Biochemist: The target is the bacterial tRNA threonylcarbamoyladenosine biosynthesis protein TsaE, possibly a single domain of it.
Target sequence: MTDYPLPVNGGLVFYTSGPSETMELGQRLGEGLDAGDVVALTGELGTGKTCFAKGVALGLGLPPSSVITSPSFSLVNEYEGGRATLYHMDVYRLESLADFVSAGLEEYFYAGGVVLMEWADKWPEILPAGSIRVHFNWEGESERGHILKLQFSGLGSSSFIRHREV
Starting design, a 68-residue minibinder: GVNVYPYGGFLILIFRDEGNLTPFVAPPADAPETEETIKELLDLHDELNSMSPEELEEFMEELEKLNQ

The predicted pose of the binder on its target:
Amino acid sequence: MTDYPLPVNGGLVFYTSGPSETMELGQRLGEGLDAGDVVALTGELGTGKTCFAKGVALGLGLPPSSVITSPSFSLVNEYEGGRATLYHMDVYRLESLADFVSAGLEEYFYAGGVVLMEWADKWPEILPAGSIRVHFNWEGESERGHILKLQFSGLGSSSFIRHREV
Amino acid sequence: GVNVYPYGGFLILIFRDEGNLTPFVAPPADAPETEETIKELLDLHDELNSMSPEELEEFMEELEKLNQ
Repeated sequence: MTDYPLPVNGGLVFYTSGPSETMELGQRLGEGLDAGDVVALTGELGTGKTCFAKGVALGLGLPPSSVITSPSFSLVNEYEGGRATLYHMDVYRLESLADFVSAGLEEYFYAGGVVLMEWADKWPEILPAGSIRVHFNWEGESERGHILKLQFSGLGSSSFIRHREV
Repeated sequence: GVNVYPYGGFLILIFRDEGNLTPFVAPPADAPETEETIKELLDLHDELNSMSPEELEEFMEELEKLNQ
């Protein structure tokens, strides 16, 4: 086992060539998340953020039968049954930070579960210190399929890379 | 768990779950993101995913020797 220091400042980048790879990567992150963690997803519409979210849910141990869908209208979907409650949040349709606060969404960061927030770059100042960020870019089509770039930052001694002290 | 190996300027991450090995490849933190670099990364990723678990275990042993 190599004790290799990992880049923590947004240097860890992956490319995926289909939804199954994107979901698998989300699952690897989810396996290392604990209650209180916040994961902020950013990037263009249709770049696989919900697919990644399904992976994270699997990694948290939610049953595969759980229906993970984008909560664009409900703002937050809550999922129980895993190692921690998953709060899947989507702020795409919110028009202002005042609406975010009025809807009580900030309280989910401190509710003792895992928050997975789509469109988190709308108000990055609201994110708690230590939030994990994943930025999605579409890189094009290839013979392998739709290629996505996922850029991770804020990992620290990241759960997704944390593997040691079991 | 996960094993991490530097290889050819990339990082190879190999996740182990219930005997299954799942490889991923990350580019160097400071490397330019060129079409050539992305192609090399994807080719390496495809090569790793084409290996049987036994082949991948043998490759991991080779990687450990390279990084001693």
Structures and outcomes here are all computed: a shift in binding is a prediction, never a measurement. The first trial is Y5I/L41Y, with position 5 in the binder's first strand and 41 in its first helix. What did the old residues touch, and what happens?

Structural biologist: Y5 has no steady contact with the target, while L41 lies against the target's Y15. The pair is predicted to be neutral, so the starting design stays the incumbent. I5 still touches nothing steadily. Y41 keeps its place against Y15 and adds a side-chain hydrogen bond to that residue's backbone. Elsewhere, binder L11 loses its contact with target Y4, which may offset the new bond.

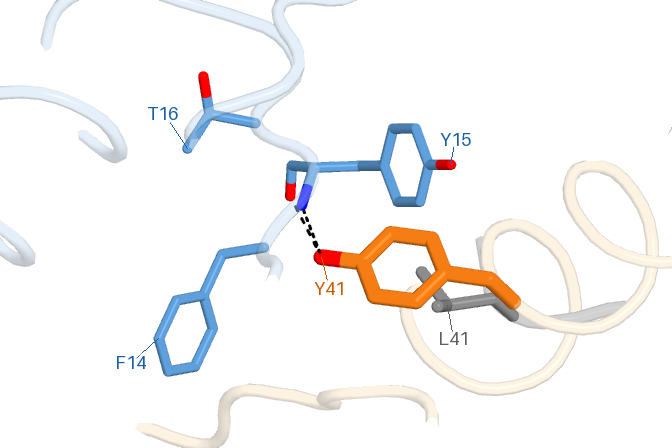
L41Y beside target residues F14, Y15 and T16, with the old side chain in gray, the new one in orange and the target's residues in blue. Throughout, dashed lines are the polar contacts of just the one model drawn; the text follows the consensus of the predictions, so the two can differ.

Biochemist: Next is F15S/E64L. One sits in the second strand, the other in the second helix. What is at stake?

Structural biologist: F15 rests against the target's R28 and F160, whereas E64 only grazes M1. The double mutation comes out behind in the prediction, and the incumbent stands. The model no longer settles on a binding mode, so there are no new contacts to read. My inference is that serine is too small and polar to replace a large aromatic ring here, though E64L came along and its share is unknown.

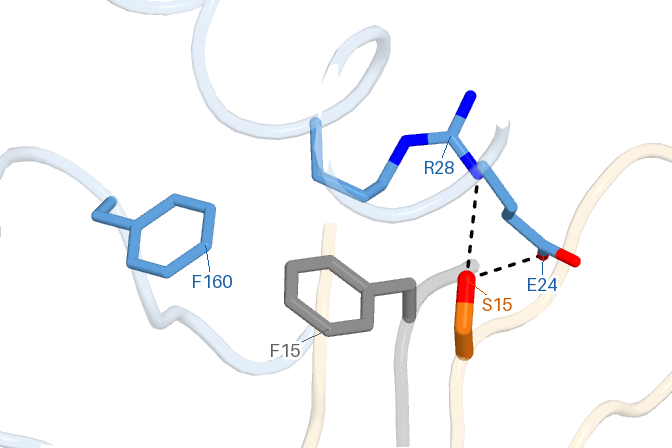
F15S beside target residues E24, R28 and F160.

Biochemist: H45Q/E47K changes two positions in the first helix. Do both face the target?

Structural biologist: Only H45 does, lying against the target's E21; E47 has no steady contact. The pair is computed to be favorable, a plain gain, and it becomes the new incumbent. Yet neither Q45 nor K47 makes a steady contact, and two contacts elsewhere disappear: V2 with target I161, and A29 with target P7. The contacts don't explain this gain.

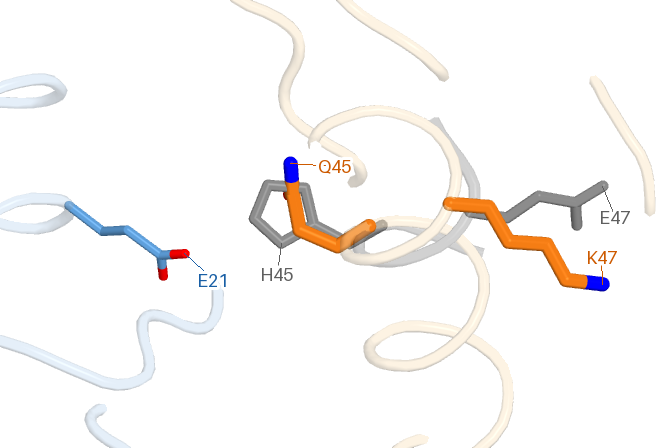
H45Q and E47K beside target residue E21.

Biochemist: So Q45 and K47 are carried forward. On that background comes A26M/E33F, in the third strand and the loop after it. What do A26 and E33 do?

Structural biologist: A26 sits against the target's F14. E33 does more: it hydrogen-bonds to target Y15 and forms a salt bridge with K149, although the like-charged E139 is also near. The calculation strongly disfavors the change, and the incumbent is kept. No reliable pose emerges. Phenylalanine cannot form a salt bridge with K149, which probably hurts, but the larger M26 may contribute too.

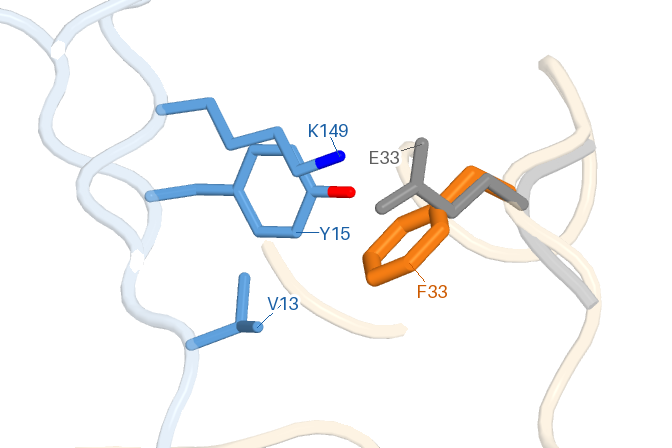
E33F, laid onto the earlier design's pose, beside target residues V13, Y15 and K149.

Biochemist: What about T22D/I38K? That puts a negative charge in the third strand and a positive one in the first helix.

Structural biologist: T22 touches the target's E24 and hydrogen-bonds to R28. I38 lies against Y15 and E139. A large predicted loss follows, with no dependable pose, so the incumbent stays. One plausible cost is D22's negative charge arriving next to E24, but the trial can't separate that from the loss of the greasy I38.

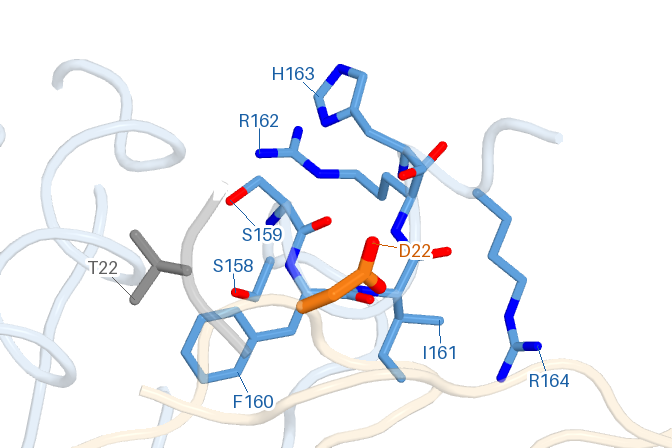
T22D, laid onto the earlier design's pose, beside target residues S158, S159, F160, I161, R162, H163 and R164.

Biochemist: A29D/D46E is next, in the loop and the first helix. Does D46 have a charged partner?

Structural biologist: Yes, it forms a salt bridge with the target's R144. A29 makes only slight contact with G11. The calculation finds no real difference, and the incumbent is unchanged. E46 keeps the salt bridge, and D29 makes only a slight contact with V8. That fits the chemistry: aspartate and glutamate carry the same charge, and A29 had little to lose.

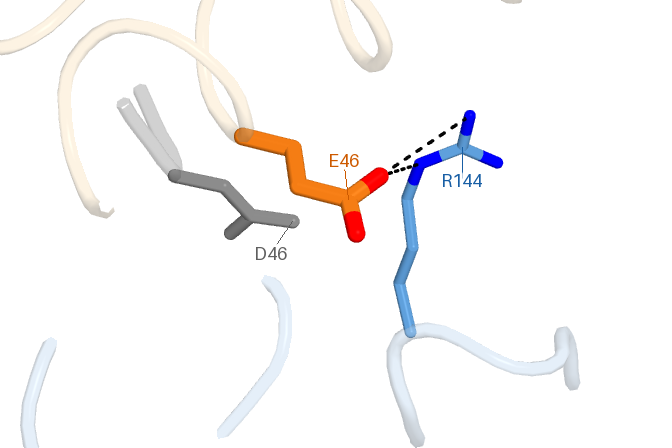
D46E beside target residue R144.

Biochemist: T22R/I38M returns to an earlier pair of positions, now with a positive charge at 22 and a nonpolar residue at 38. Does that change the picture?

Structural biologist: The incumbent still has T22 against target E24 and bonded to R28, and I38 against Y15 and E139. This version is predicted to be strongly deleterious, and nothing is carried forward. Again the model finds no trustworthy pose. Arginine is much bulkier than threonine and shares R28's charge, which may be the trouble. M38 remains hydrophobic, so loss of greasy character at 38 can't account for this result.

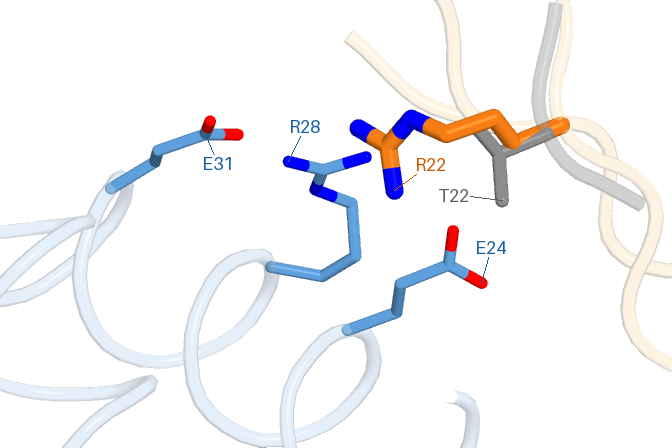
T22R, laid onto the earlier design's pose, beside target residues E24, R28 and E31.

Biochemist: D30Q/L41F revisits position 41 with another aromatic residue. What does D30 contribute?

Structural biologist: D30, in the loop, has no steady contact with the target, and L41 again lies against Y15. The pair falls far behind in the prediction, so the incumbent holds. No clear pose survives to explain it. Aromatic bulk at 41 is a weak explanation by itself, since Y41 was tolerated in the starting design. Phenylalanine does lack tyrosine's hydroxyl, but D30Q may matter as well.

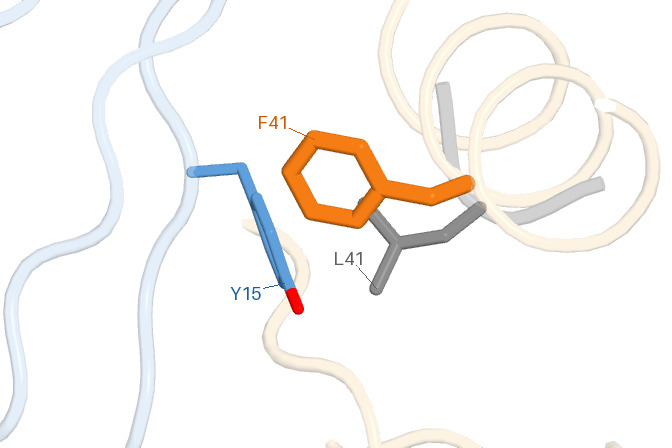
L41F beside target residue Y15.

Biochemist: Then G1A/D30E, which keeps the negative charge at position 30. Does the first residue reach the target?

Structural biologist: Just slightly: G1 brushes H163 and E165. D30 still touches nothing steadily. The result is predicted to be neutral, and the incumbent remains. A1 and E30 have no steady contacts, and L42 loses its contact with target R144. Small changes at positions that contribute little contact would be expected to matter little.

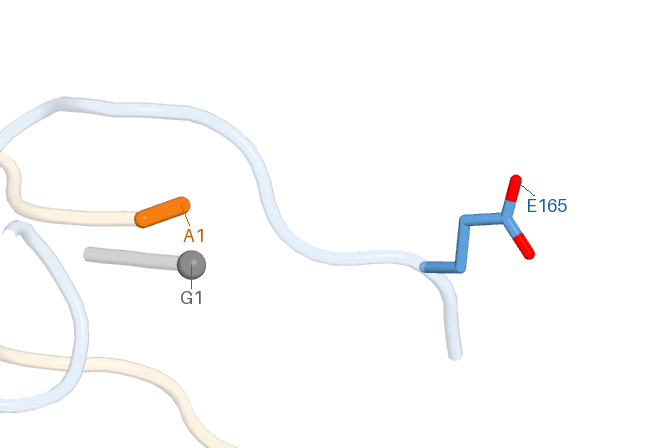
G1A beside target residue E165.

Biochemist: F15S/E33D combines a serine already tried in the second strand with a shorter acid in the loop. Is the charge at 33 enough?

Structural biologist: In the incumbent, F15 covers the target's R28 and F160, and E33 holds Y15 by a hydrogen bond and K149 by a salt bridge. The swap is computed to be highly unfavorable, and the incumbent stays in place. The pose is again unreliable. D33 keeps the charge but has a shorter side chain, so it may not reach as well; S15 also gives up the aromatic ring, and the two effects can't be divided.

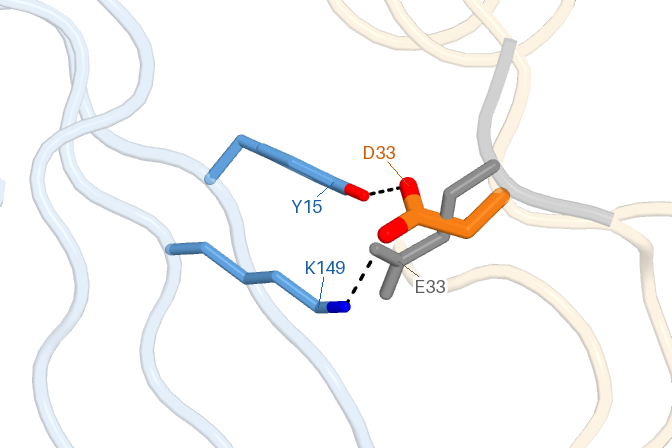
E33D beside target residues Y15 and K149.

Biochemist: L13I/E33F pairs a conservative change in the second strand with a phenylalanine seen before. What does L13 touch?

Structural biologist: L13 rests against the target's F14, while E33 has the same polar contacts with Y15 and K149. The prediction is a heavy loss, without a dependable pose, and the incumbent is retained. Losing the charge that pairs with K149 is the likelier problem, since F33 also accompanied the earlier failure with A26M. Still, L13I is never tested alone.

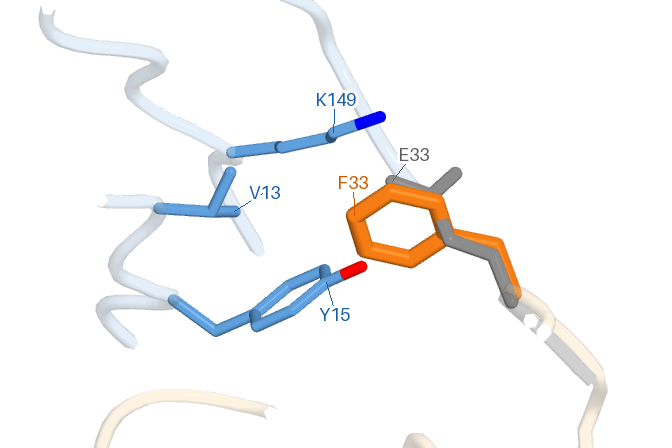
E33F, laid onto the earlier design's pose, beside target residues V13, Y15 and K149.

Biochemist: F15L/D17H keeps position 15 hydrophobic and removes an acid near the target. Which target residue is D17 near?

Structural biologist: It is near E31, a like charge. F15 lies against R28 and F160. The double mutation comes out behind, so it is not adopted. Here the pose does hold: L15 keeps both of F15's contacts, H17 rests against E31, and F24 gains contact with R28. The contact list therefore doesn't explain the loss, though leucine's lack of an aromatic ring is a possible cost.

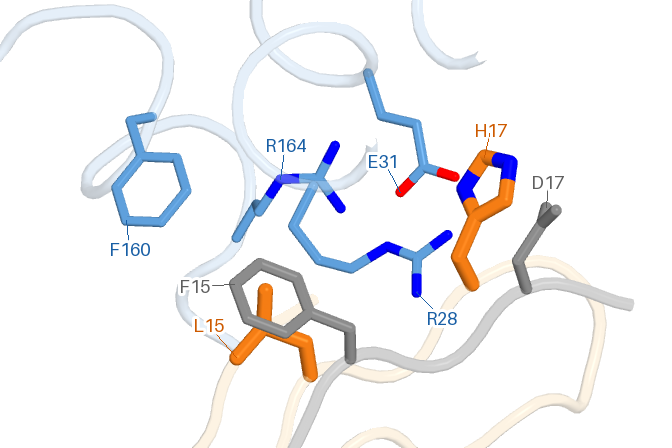
F15L and D17H beside target residues R28, E31, F160 and R164.

Biochemist: G1D/L13Y places a large, partly polar ring at position 13. What room is there?

Structural biologist: The old L13 sits against the target's F14, and G1 only skims H163 and E165. The calculation disfavors this pair by a wide margin, leaving the incumbent as it was. No firm pose is found. Tyrosine is bulkier and more polar than leucine, so it may fit poorly beside F14, but G1D adds a charge at the same time.

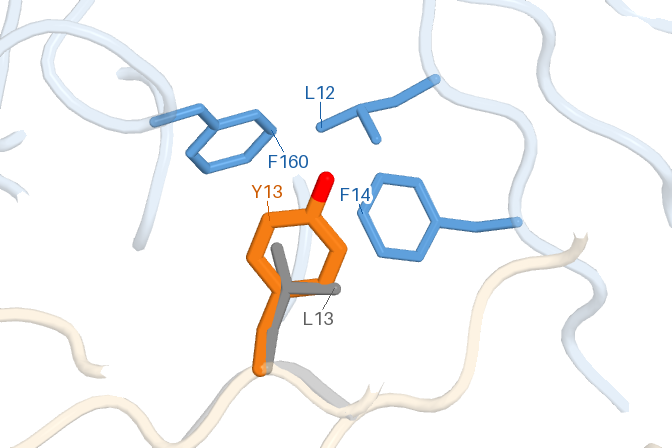
L13Y, laid onto the earlier design's pose, beside target residues L12, F14 and F160.

Biochemist: L13F/F24L in effect moves an aromatic ring from the third strand to the second. Is that an even trade?

Structural biologist: In the incumbent, L13 meets the target's F14, and F24 meets F14, E24 and L25. The trade is predicted to be deleterious, a plain loss, and the incumbent continues. The model gives no settled pose. Total ring count is unchanged, so position probably matters, but the trial can't say whether F13 or L24 is more harmful.

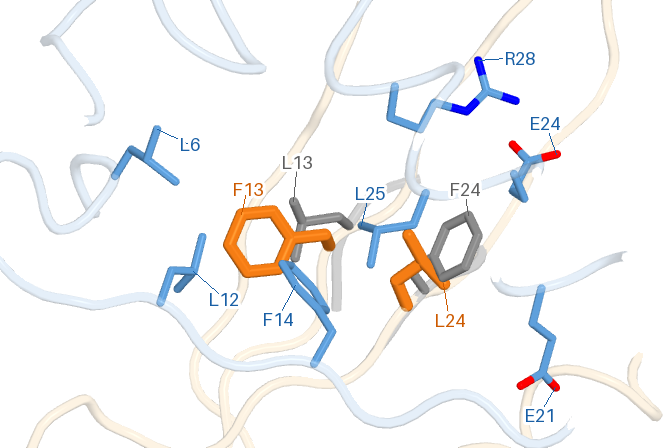
F24L and L13F beside target residues L6, L12, F14, E21, E24, L25 and R28.

Biochemist: L13M/E64R tries methionine at 13 and a charge reversal in the second helix. Does this behave differently?

Structural biologist: L13 starts against target F14, and E64 has no steady contact. The prediction shows essentially no change, so the incumbent stays. M13 reaches both L12 and F14, R64 makes only a passing contact with M1, and Q45's side chain gains a hydrogen bond to the backbone of Y15. A26 loses its contact with F14. Methionine is also nonpolar and similar in size to leucine, which may be why it is tolerated.

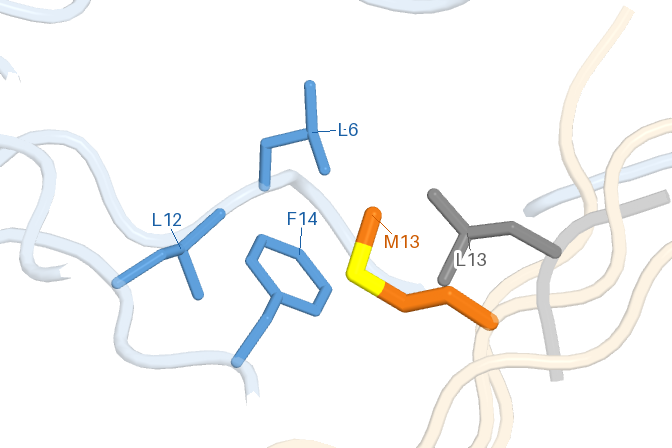
L13M beside target residues L6, L12 and F14.

Biochemist: F24L/L42M leaves L13 alone but repeats the leucine at 24. What changes with it?

Structural biologist: F24 touches target F14, E24 and L25; L42, in the first helix, touches R144 and I147. The pair is computed to be unfavorable, and the incumbent is kept. This time the pose is clear. L24 retains only F14, while M42 shifts to Y15. The smaller leucine probably covers less of the target than phenylalanine, though L42M may share the blame.

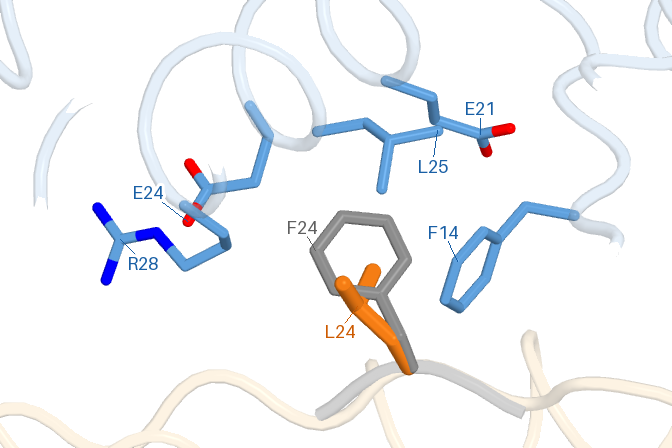
F24L beside target residues F14, E21, E24, L25 and R28.

Biochemist: D17E/D46F lengthens the acid near E31 and removes the one paired with R144. Does losing that salt bridge matter?

Structural biologist: D46 does have a salt bridge with the target's R144, and D17 sits near like-charged E31. Even so, the pair is favored by the calculation, a plain gain, and becomes the new incumbent. F46 still lies against R144, E17 now touches E31 despite the like charge, and V2 regains I161. L42 loses R144. An aromatic ring can interact well with arginine's positive charge, which may compensate at 46, but the gain belongs to the pair.

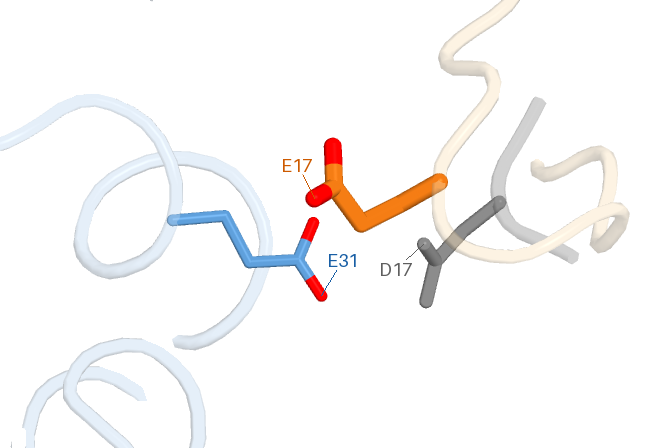
D17E beside target residue E31.

Biochemist: With E17 and F46 carried forward, the last trial is R16Y/P27V, in the second and third strands. What does P27 do?

Structural biologist: P27 lies against the target's V13 and Y15; R16 has no steady contact. A large predicted gain results, and this design becomes the incumbent. Y16 still has no steady contact. V27 keeps V13, loses Y15 and forms a backbone-to-backbone hydrogen bond with V13. A29 forms another with G11, and F24 adds R28. Proline is poorly suited to backbone hydrogen bonding and valine is not, which plausibly helps, though R16Y isn't isolated.

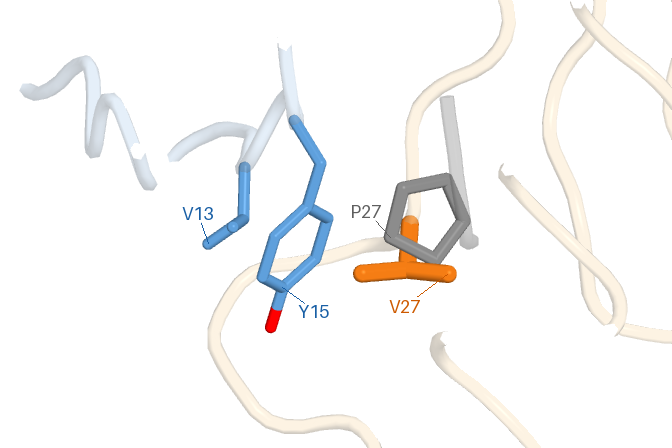
P27V beside target residues V13 and Y15.

Biochemist: So that is the overall best, and the full sequence is needed.
Final design: GVNVYPYGGFLILIFYEEGNLTPFVAVPADAPETEETIKELLDLQFKLNSMSPEELEEFMEELEKLNQ

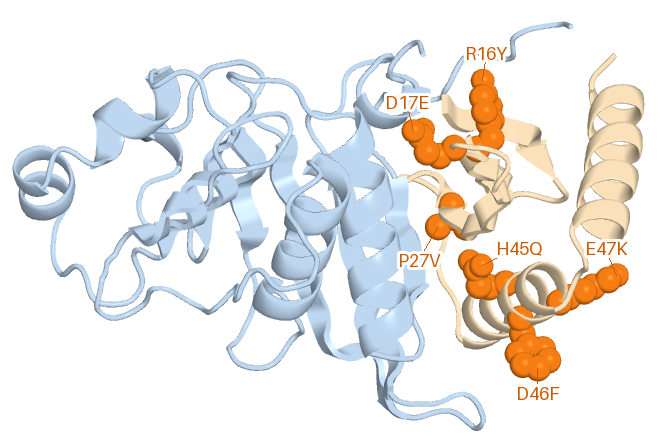
The whole final complex, with the target in pale blue, the binder in pale orange and the side chains that differ from the start as orange spheres.

Biochemist: What does this target want from a binder?

Structural biologist: The final design is predicted to be far better than the start, and the predictions favor three things. The first is a hydrophobic face on the strands. Position 13 suits leucine or methionine against the target's F14; isoleucine, tyrosine and phenylalanine all appeared in losing pairs. Phenylalanine is the best choice seen at 15, against R28 and F160, and at 24, against F14, E24, L25 and R28. Smaller replacements at both positions lost every time, always with a partner mutation.

The second is an edge strand that can pair with the target's backbone. Valine at 27 does so at V13, and A29 does so at G11.

The third is polar groups matched to their partners. Glutamate at 33 serves Y15 and K149, and both phenylalanine and the shorter aspartate came with large losses. T22 serves E24 and R28, and I38 lies against Y15 and E139; changing these two together failed twice, so keeping both is prudent, but their separate roles are unresolved. Near R144, position 46 accepts an acid or phenylalanine, while D43 keeps a salt bridge there.

Biochemist: And what should a designer avoid?

Structural biologist: Avoid shrinking the aromatic residues at 15 and 24, removing the acid at 33, or putting proline where the edge strand could pair. Position 41 calls for caution: leucine works and tyrosine was tolerated, but phenylalanine lost alongside D30Q. Nor is every like charge fatal, since E17 sits beside E31 in the best design. Finally, the gain with Q45 and K47 has no explanation in the contacts, so it is a result to keep, not a rule to generalize.